# Mutating a minibinder against a bifunctional aldolase

The target is bifunctional 4-hydroxy-2-oxoglutarate aldolase/2-dehydro-3-deoxy-phosphogluconate aldolase.

Target sequence: MLERHRAFAIIRTRDPELAVTCALTLVQAGVRVLEISLTTPDALEVIRTVTHEVGDDGGLGAGTVPDAAALHRAVEAGAAYAVTPALNPAVREAVRVGVPVVAGALTPTEVATAVDLGADAIKIFPASLGGPRYIRALTDPFPEVAFAPVGGVSLDSGRDYLDAGAVAVGLGSPLLADAAQGGDLDALAERAHKVLASVARS

Starting binder sequence: PPNLELVSVTEIASARSFRIFRVDVRNFDRGGRIERYYYKIKVENGRYVEREVRSSAVYRRAYELLFRYLQR

Folding the sequences together gives this model.
């Protein structure tokens, strides 16, 4: 999923209807992989709602999953995968029950631990701390690991991370911008088109 | 078909080529429970464009009620 699409959207808002409008707008613009942050109010209902509109193609996940119980509720609501902020109990539970998981990590020890736990991909957060060069450095000792940098990835820097060896990049506030607070949805779609064009295989 | 009554339709978002509607229906097959659904409806040449809905039977039926309402 991530490797084929190369970019995914991270949706966190203070209003569940804004999360729905952002998600549906991004899907219309061609974004195929999205996660609804569970810190969003009524996030489970947002997931259920978005699943109804876009179908079950495996591209909608739950983000910021804190534990096994939250993992199970997110899957019941329709999430096809989980993303964790750290190596928390949700990672092992997702592996145990066969739910794809992107585990949050930063350092080589945390990366090695996530691999040992069986995570399907590793979210490097915050990505901008070390930039694309840090991703390249991680690929030397971990050449088989699927890295997904998140945090501080701009609308036009995603390609640099992919060139450094990441399988996909995650974009939150640089992509959503003011749309997360009710801003212009046409502008959101334009930003999405820009991101998708910049990460497209040539 | 699911036995639904349209309770409310609210436009919650607007963009150049689409609108997003919040739709509340009463579901008589579930004891008259109010259920809430969201639909993205394409706009072309000032008209709402009918689309195929592939989700659950309840979601499809509520869409049919919405689209009929939008044509009035």
């Amino acid at each position: 999923m991530l490797e084929r699409h190369r970019a995914f959207a991270i949706i966190r808002t203070r209003d569940p209807e804004l999360a729905v409008t952002c998600a549906l707008t991004l899907v219309q613009a061609g974004v195929r992989v999205l996660e609804i942050s569970l810190t969003t109010p009524d996030a489970l209902e947002v997931i259920r709602t978005v699943t109804h509109e876009v179908g079950d193609d495996g591209g909608l996940g739950a983000g910021t999953v804190p534990d096994a119980a939250a993992l199970h509720r997110a899957v019941e609501a329709g999430a096809a995968y989980a993303v964790t902020p750290a190596l928390n109990p949700a990672v092992r539970e997702a592996v145990r029950v066969g739910v794809p998981v992107v585990a949050g990590a930063l350092t080589p020890t945390e990366v090695a631990t996530a691999v040992d736990l069986g995570a399907d991909a590793i979210k490097i957060f915050p990505a901008s701390l070390g930039g694309p060069r840090y991703i390249r450095a991680l690929t030397d000792p971990f050449p088989e690991v699927a890295f997904a940098p998140v945090g501080g990835v701009s609308l036009d820097s995603g390609r640099d991370y992919l060139d450094a060896g990441a399988v996909a990049v995650g974009l939150g506030s640089p992509l959503l911008a003011d749309a997360a607070q009710g801003g212009d949805l046409d502008a959101l779609a334009e930003r999405a088109h820009k991101v998708l064009a910049s990460v497209a295989r040539s | 078909p699911p036995n639904l009554e349209l309770v409310s339709v609210t436009e919650i978002a607007s963009a150049r080529s689409f609108r997003i509607f919040r739709v509340d229906v009463r579901n008589f097959d579930r004891g008259g429970r109010i259920e809430r659904y969201y639909y993205k409806i394409k706009v072309e040449n000032g008209r709402y464009v009918e689309r195929e809905v592939r989700s659950s039977a309840v979601y499809r039926r509520a869409y049919e009620l919405l689209f009929r309402y939008l044509q009035r």

All structures and binding effects described here, however plausible, are computed rather than measured.

## Round 1: R22Y

Q: On the binder's second strand, R22 lies against target E17 and forms a salt bridge with it. What happens with tyrosine there?

A: The predicted effect is strongly negative, so the starting design remains the parent, meaning the best design so far. The variant has no reliable bound pose, probably because neutral tyrosine cannot replace the charge pairing.

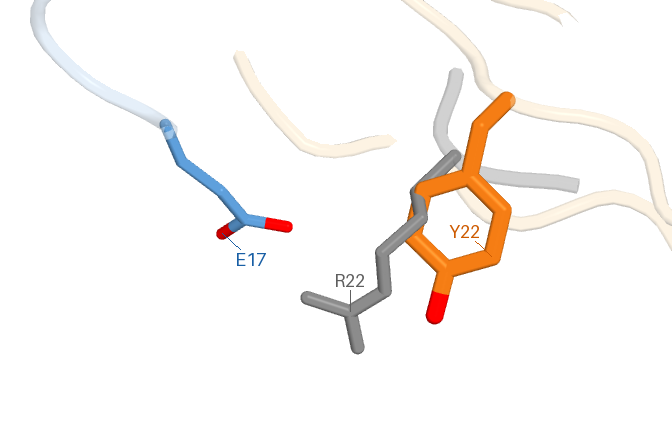
R22Y beside target E17, with the old side chain in gray, the new one in orange and the target in blue. Dashes in these pictures mark polar contacts in a single prediction; the text goes by what most predictions agree on, which may be fewer bonds.

## Round 2: Y59N

Q: Y59, in the binder's helix, rests against target H52. How does asparagine compare?

A: It is inferior by the score, and the binder's placement becomes uncertain. A small amide likely offers the histidine too little surface.

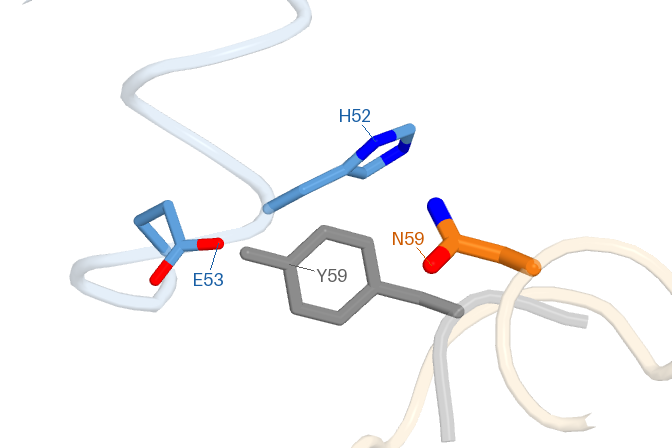
Y59N with target H52 and E53.

## Round 3: Y38K

Q: Y38, on the binder's third strand, hydrogen-bonds to target E17 and packs against E17, V20 and T49. What does lysine do here?

A: The variant is far inferior by the score, and no dependable complex emerges. Lysine could in principle pair with glutamate, but it seems a poor substitute for a broad ring tipped with a hydroxyl.

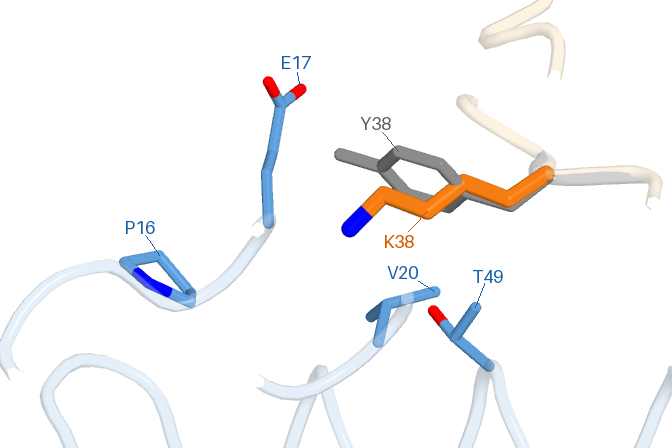
Y38K laid onto the parent's pose, near target P16, E17, V20 and T49.

## Round 4: I12M

Q: On the binder's first strand, I12 contacts target E17 and T21. How does methionine fare?

A: Its predicted effect is negative, and the binding mode is unresolved. Isoleucine branches at its beta carbon, which suits strands, and the longer, more flexible methionine may hold this patch less steadily.

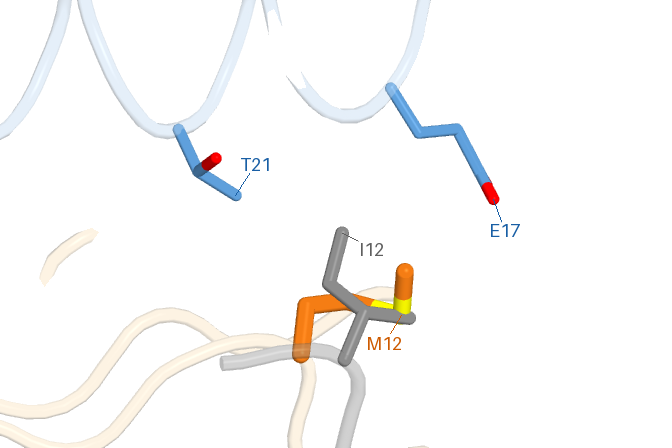
I12M with target E17 and T21.

## Round 5: Y59F

Q: Binder Y59 leans on target H52. What if it loses its hydroxyl and becomes phenylalanine?

A: The score is essentially unchanged, and the parent keeps tyrosine. F59 still meets H52, suggesting that the ring supplies what matters in this contact.

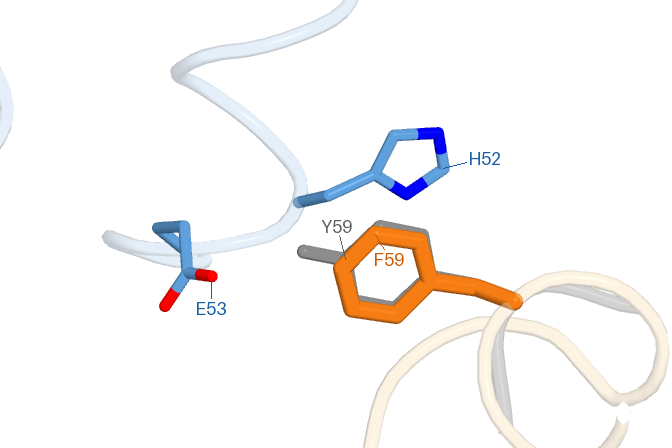
Y59F beside target H52 and E53.

## Round 6: Y39W

Q: Y39, on the binder's third strand, only grazes target E53. What comes of tryptophan in its place?

A: The predicted effect is negative. With no trustworthy pose for the variant and so little contact to lose, the interface does not explain why.

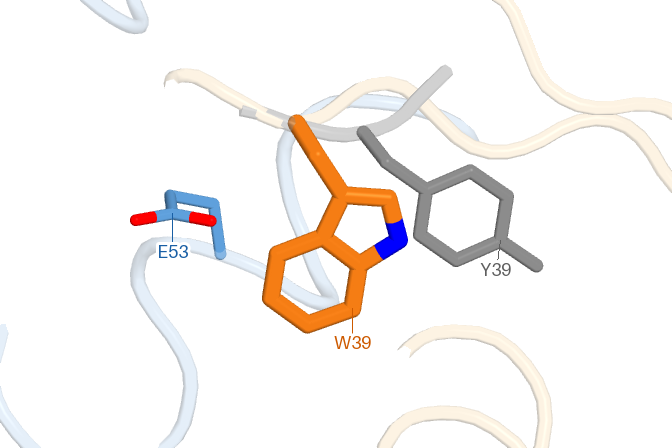
Y39W near target E53.

## Round 7: K42V

Q: Further along that strand, binder K42 makes no lasting contact with the target. Does a valine there matter?

A: It is superior by the score, and K42V joins the parent. V42 just brushes target Q28, while binder Y59 gains packing against target E53. Valine's preference for strands may steady the sheet, since its own contact seems too slight to account for the gain.

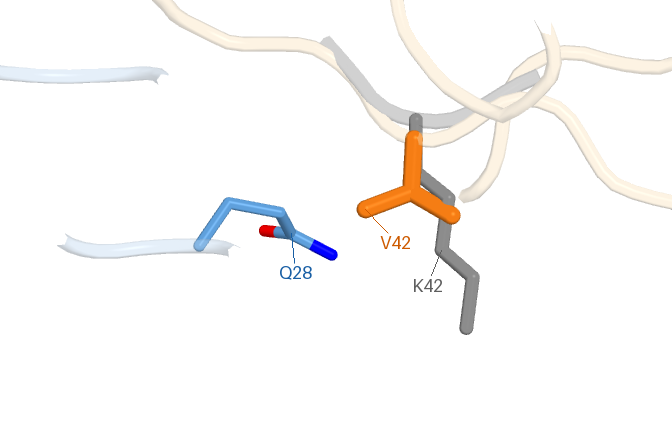
K42V near target Q28.

## Round 8: R22N

Q: Binder R22 packs and pairs its charge with target E17. What is the effect of asparagine?

A: The result is far inferior by the score, with no convincing docked arrangement. As with tyrosine, the likely cost is the positive charge, and asparagine also has much less reach.

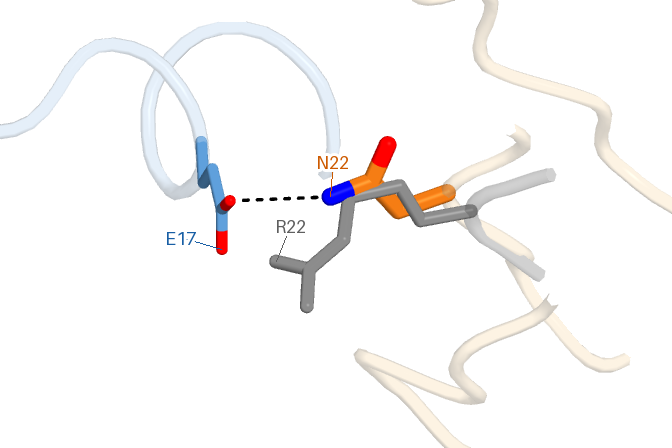
R22N with target E17.

## Round 9: I12H

Q: Binder I12 sits against target E17 and T21. How does histidine do in that spot?

A: The predicted effect is strongly negative, and the binder cannot be placed with confidence. A polar ring departs further from isoleucine than methionine does, which may explain the larger penalty.

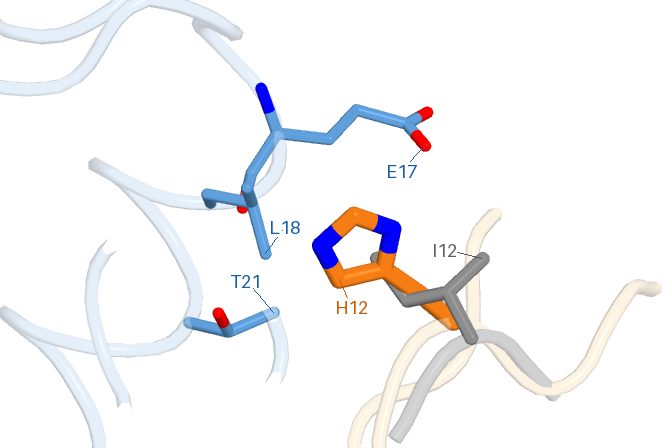
I12H laid onto the parent's pose, near target E17, L18 and T21.

## Round 10: I12V/K40A

Q: Binder I12 touches target E17 and T21, while K40, on the binder's third strand, packs against and hydrogen-bonds to target Q28. What happens when they shrink to valine and alanine?

A: The pair is far superior by the score, and both mutations enter the parent. V12 keeps E17 but lets go of T21, and A40 only skims target L24 and Q28. Binder R22 also stops packing against E17. Perhaps lysine's charge was poorly suited to the surface beside nonpolar L24, but this round alone cannot separate the two mutations.

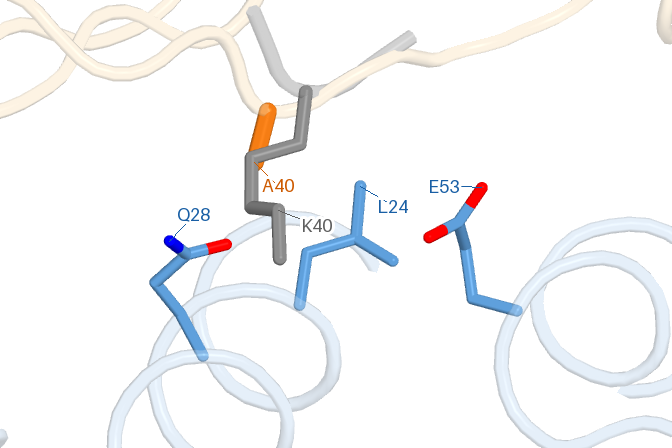
K40A with target L24, Q28 and E53.

## Round 11: Y37H

Q: Y37, on the binder's third strand, lies against target H52. What does histidine change?

A: The predicted effect is neutral, so Y37 stays. H37 makes only glancing contact with H52, which suggests that close packing from this position is not essential.

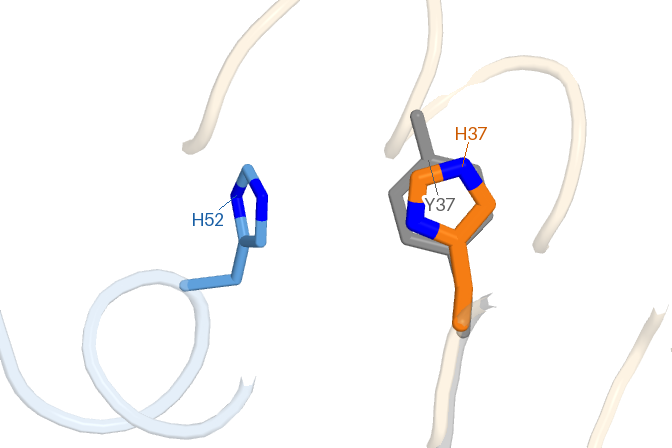
Y37H beside target H52.

## Round 12: R51K/S56N

Q: Among the binder's loop residues, R51 forms a salt bridge with target E53, and S56 lightly touches target H52. How do lysine and asparagine compare?

A: They are about level with the parent by the score, and neither is kept. K51 preserves the salt bridge and N56 stays at the fringe of H52, so either positive side chain appears able to serve at position 51.

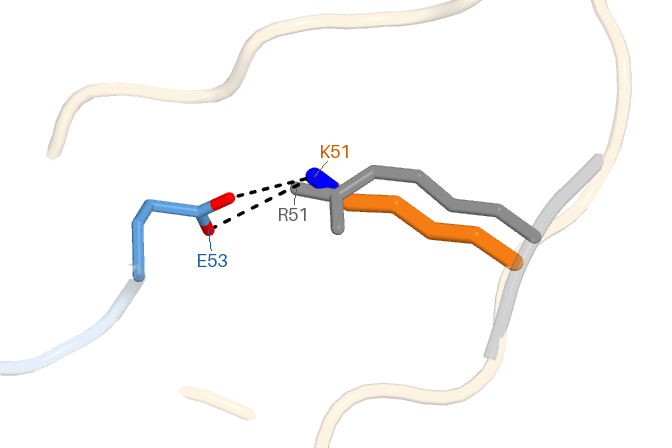
R51K with target E53.

## Round 13: Y59N

Q: In the current parent, binder Y59 packs against target H52 and E53 and hydrogen-bonds to E53. How does asparagine fare in this setting?

A: Again the predicted effect is negative. N59 reaches H52 but loses E53. Elsewhere, binder F18 trades target L185 for Q28, and binder S55 moves its hydrogen bond to the backbone of H52. The large ring may help set how the whole binder sits.

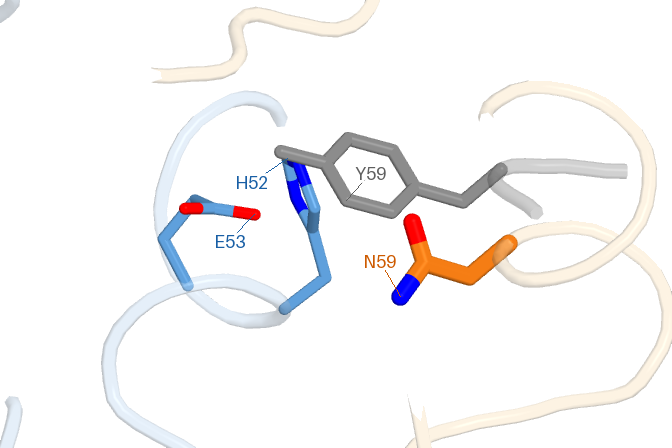
Y59N near target H52 and E53.

## Round 14: Y38L

Q: Binder Y38 spans target E17, V20 and T49, with a hydrogen bond to E17. What follows from a switch to leucine?

A: By the score, it is far inferior. L38 retains V20 and T49 but loses E17 entirely. Binder A40 gains packing with target L24, while binder V12 and Y37 lose theirs with target E17 and H52, respectively. Taken with Y38K, this suggests that the site needs tyrosine's combination of ring and hydroxyl.

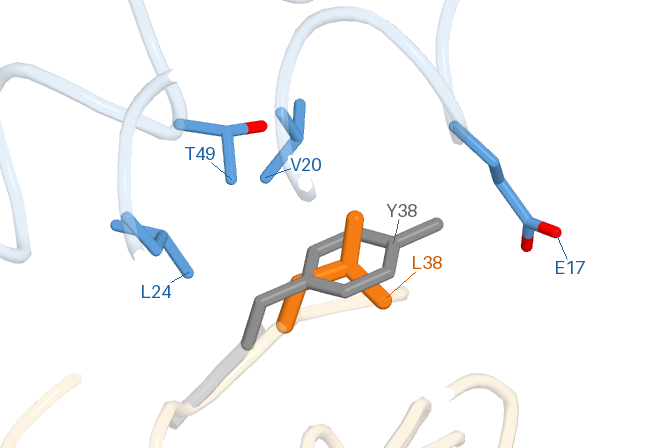
Y38L among target E17, V20, L24 and T49.

## Round 15: Y39F/R51P

Q: Binder Y39 now has a faint contact with target L24, and binder R51 pairs with target E53. What do phenylalanine and proline do together?

A: Their predicted effect is strongly negative. Neither new residue holds a stable contact. Binder R54 gains a hydrogen bond to the backbone of E53, but binder F18 comes away from target L185, and binder Y59 no longer packs against E53. The missing salt bridge and proline's constraint on the loop are plausible causes, though Y39F may contribute too.

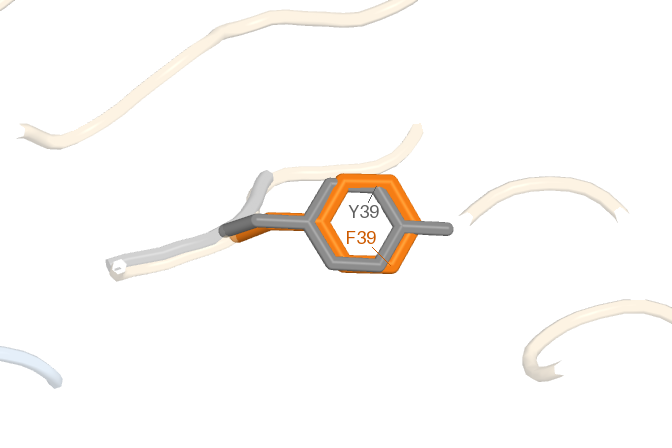
Y39F, with no target residue close enough to draw.

## Round 16: V12I

Q: Binder V12 rests on target E17. What happens when the original isoleucine returns?

A: The score hardly moves, and the parent retains valine. I12 contacts E17, while binder A13 loses target T21. Since the two beta-branched residues look interchangeable, the gain in round 10 probably comes mostly from K40A.

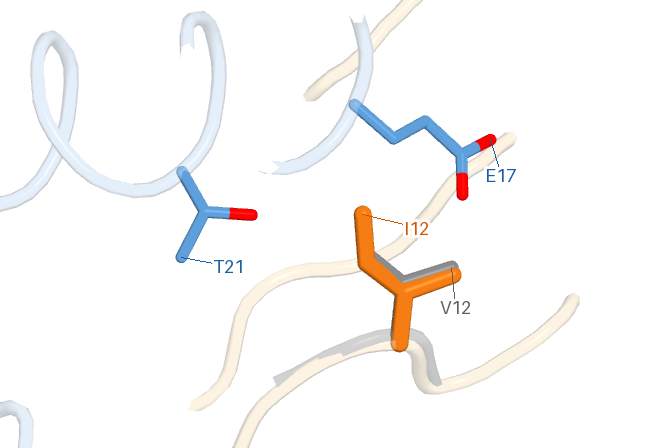
V12I with target E17 and T21.

## Round 17: Y59H

Q: Binder Y59 covers target H52 and E53, with a hydrogen bond to the latter. How does histidine's ring compare?

A: It is inferior by the score. H59 keeps only H52, binder S55 loses its hydrogen bond to that residue, and binder F18 shifts from target L185 to Q28. Given that phenylalanine is tolerated in round 5, this position seems to prefer a larger, less polar ring.

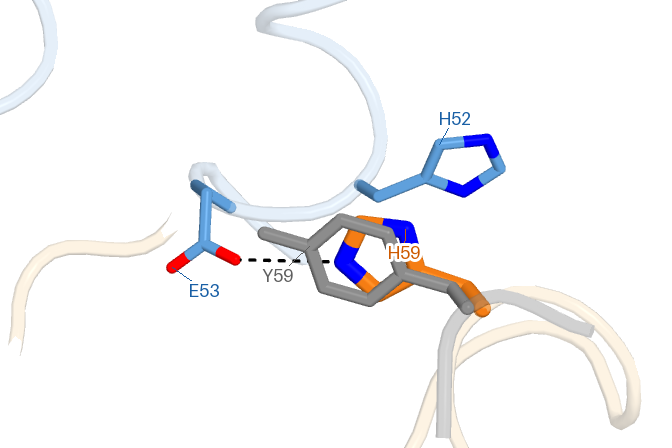
Y59H beside target H52 and E53.

## Round 18: A40L

Q: Binder A40 sits at the edge of contact with target L24 and Q28. What does leucine do there?

A: The predicted effect is positive, and A40L is carried forward. L40 packs against both L24 and Q28. It likely fills space that alanine leaves open, without bringing back lysine's charge.

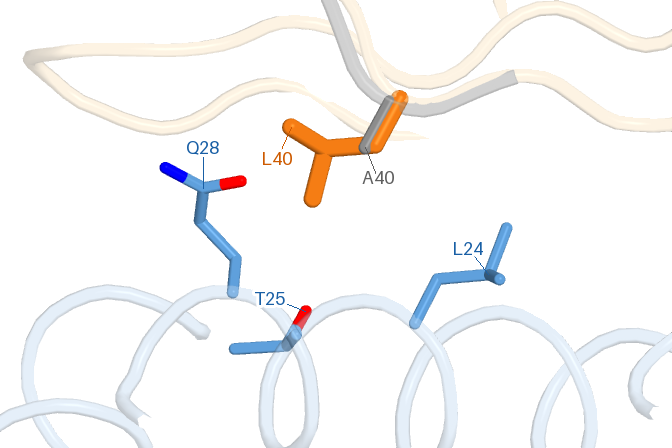
A40L with target L24, T25 and Q28.

## The resulting design: I12V/K40L/K42V

The best design overall has this sequence: PPNLELVSVTEVASARSFRIFRVDVRNFDRGGRIERYYYLIVVENGRYVEREVRSSAVYRRAYELLFRYLQR

It is far superior to the starting design by the score, and its interface is predicted with confidence.

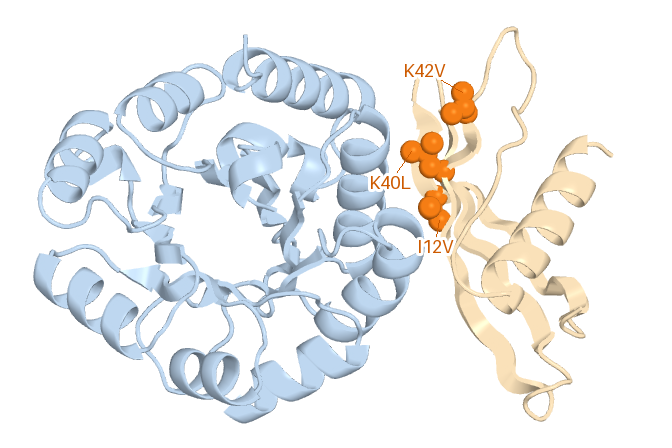
The final complex, with the target in pale blue, the binder in pale orange and the side chains of I12V/K40L/K42V as orange spheres.

## What this target wants from a binder

The predictions favor a binder that surrounds target E17. That means arginine at binder position 22 for the salt bridge, and tyrosine at 38 to hydrogen-bond to E17 while covering target V20 and T49. Binder position 12 does best with beta-branched valine or isoleucine.

Beside target L24 and Q28, they favor a nonpolar side chain at binder position 40, with leucine ahead of alanine and, by inference, both ahead of lysine despite its hydrogen bond. Valine is preferred to lysine at binder position 42. Around target H52 and E53, they favor tyrosine or phenylalanine at binder position 59 and, less certainly, arginine or lysine at 51. Binder position 37 accepts tyrosine or histidine.

Binder A13, F18 and I20 add modelled packing across target T21, L24, T25 and L185, while binder R16 and S55 hydrogen-bond to target D186 and H52, respectively. These positions are never mutated, so their preferences remain open.

For predicted binding, the substitutions to avoid in the binder are neutral residues at 22, lysine or leucine at 38, methionine or histidine at 12, smaller polar residues at 59, tryptophan at 39, and the Y39F/R51P combination.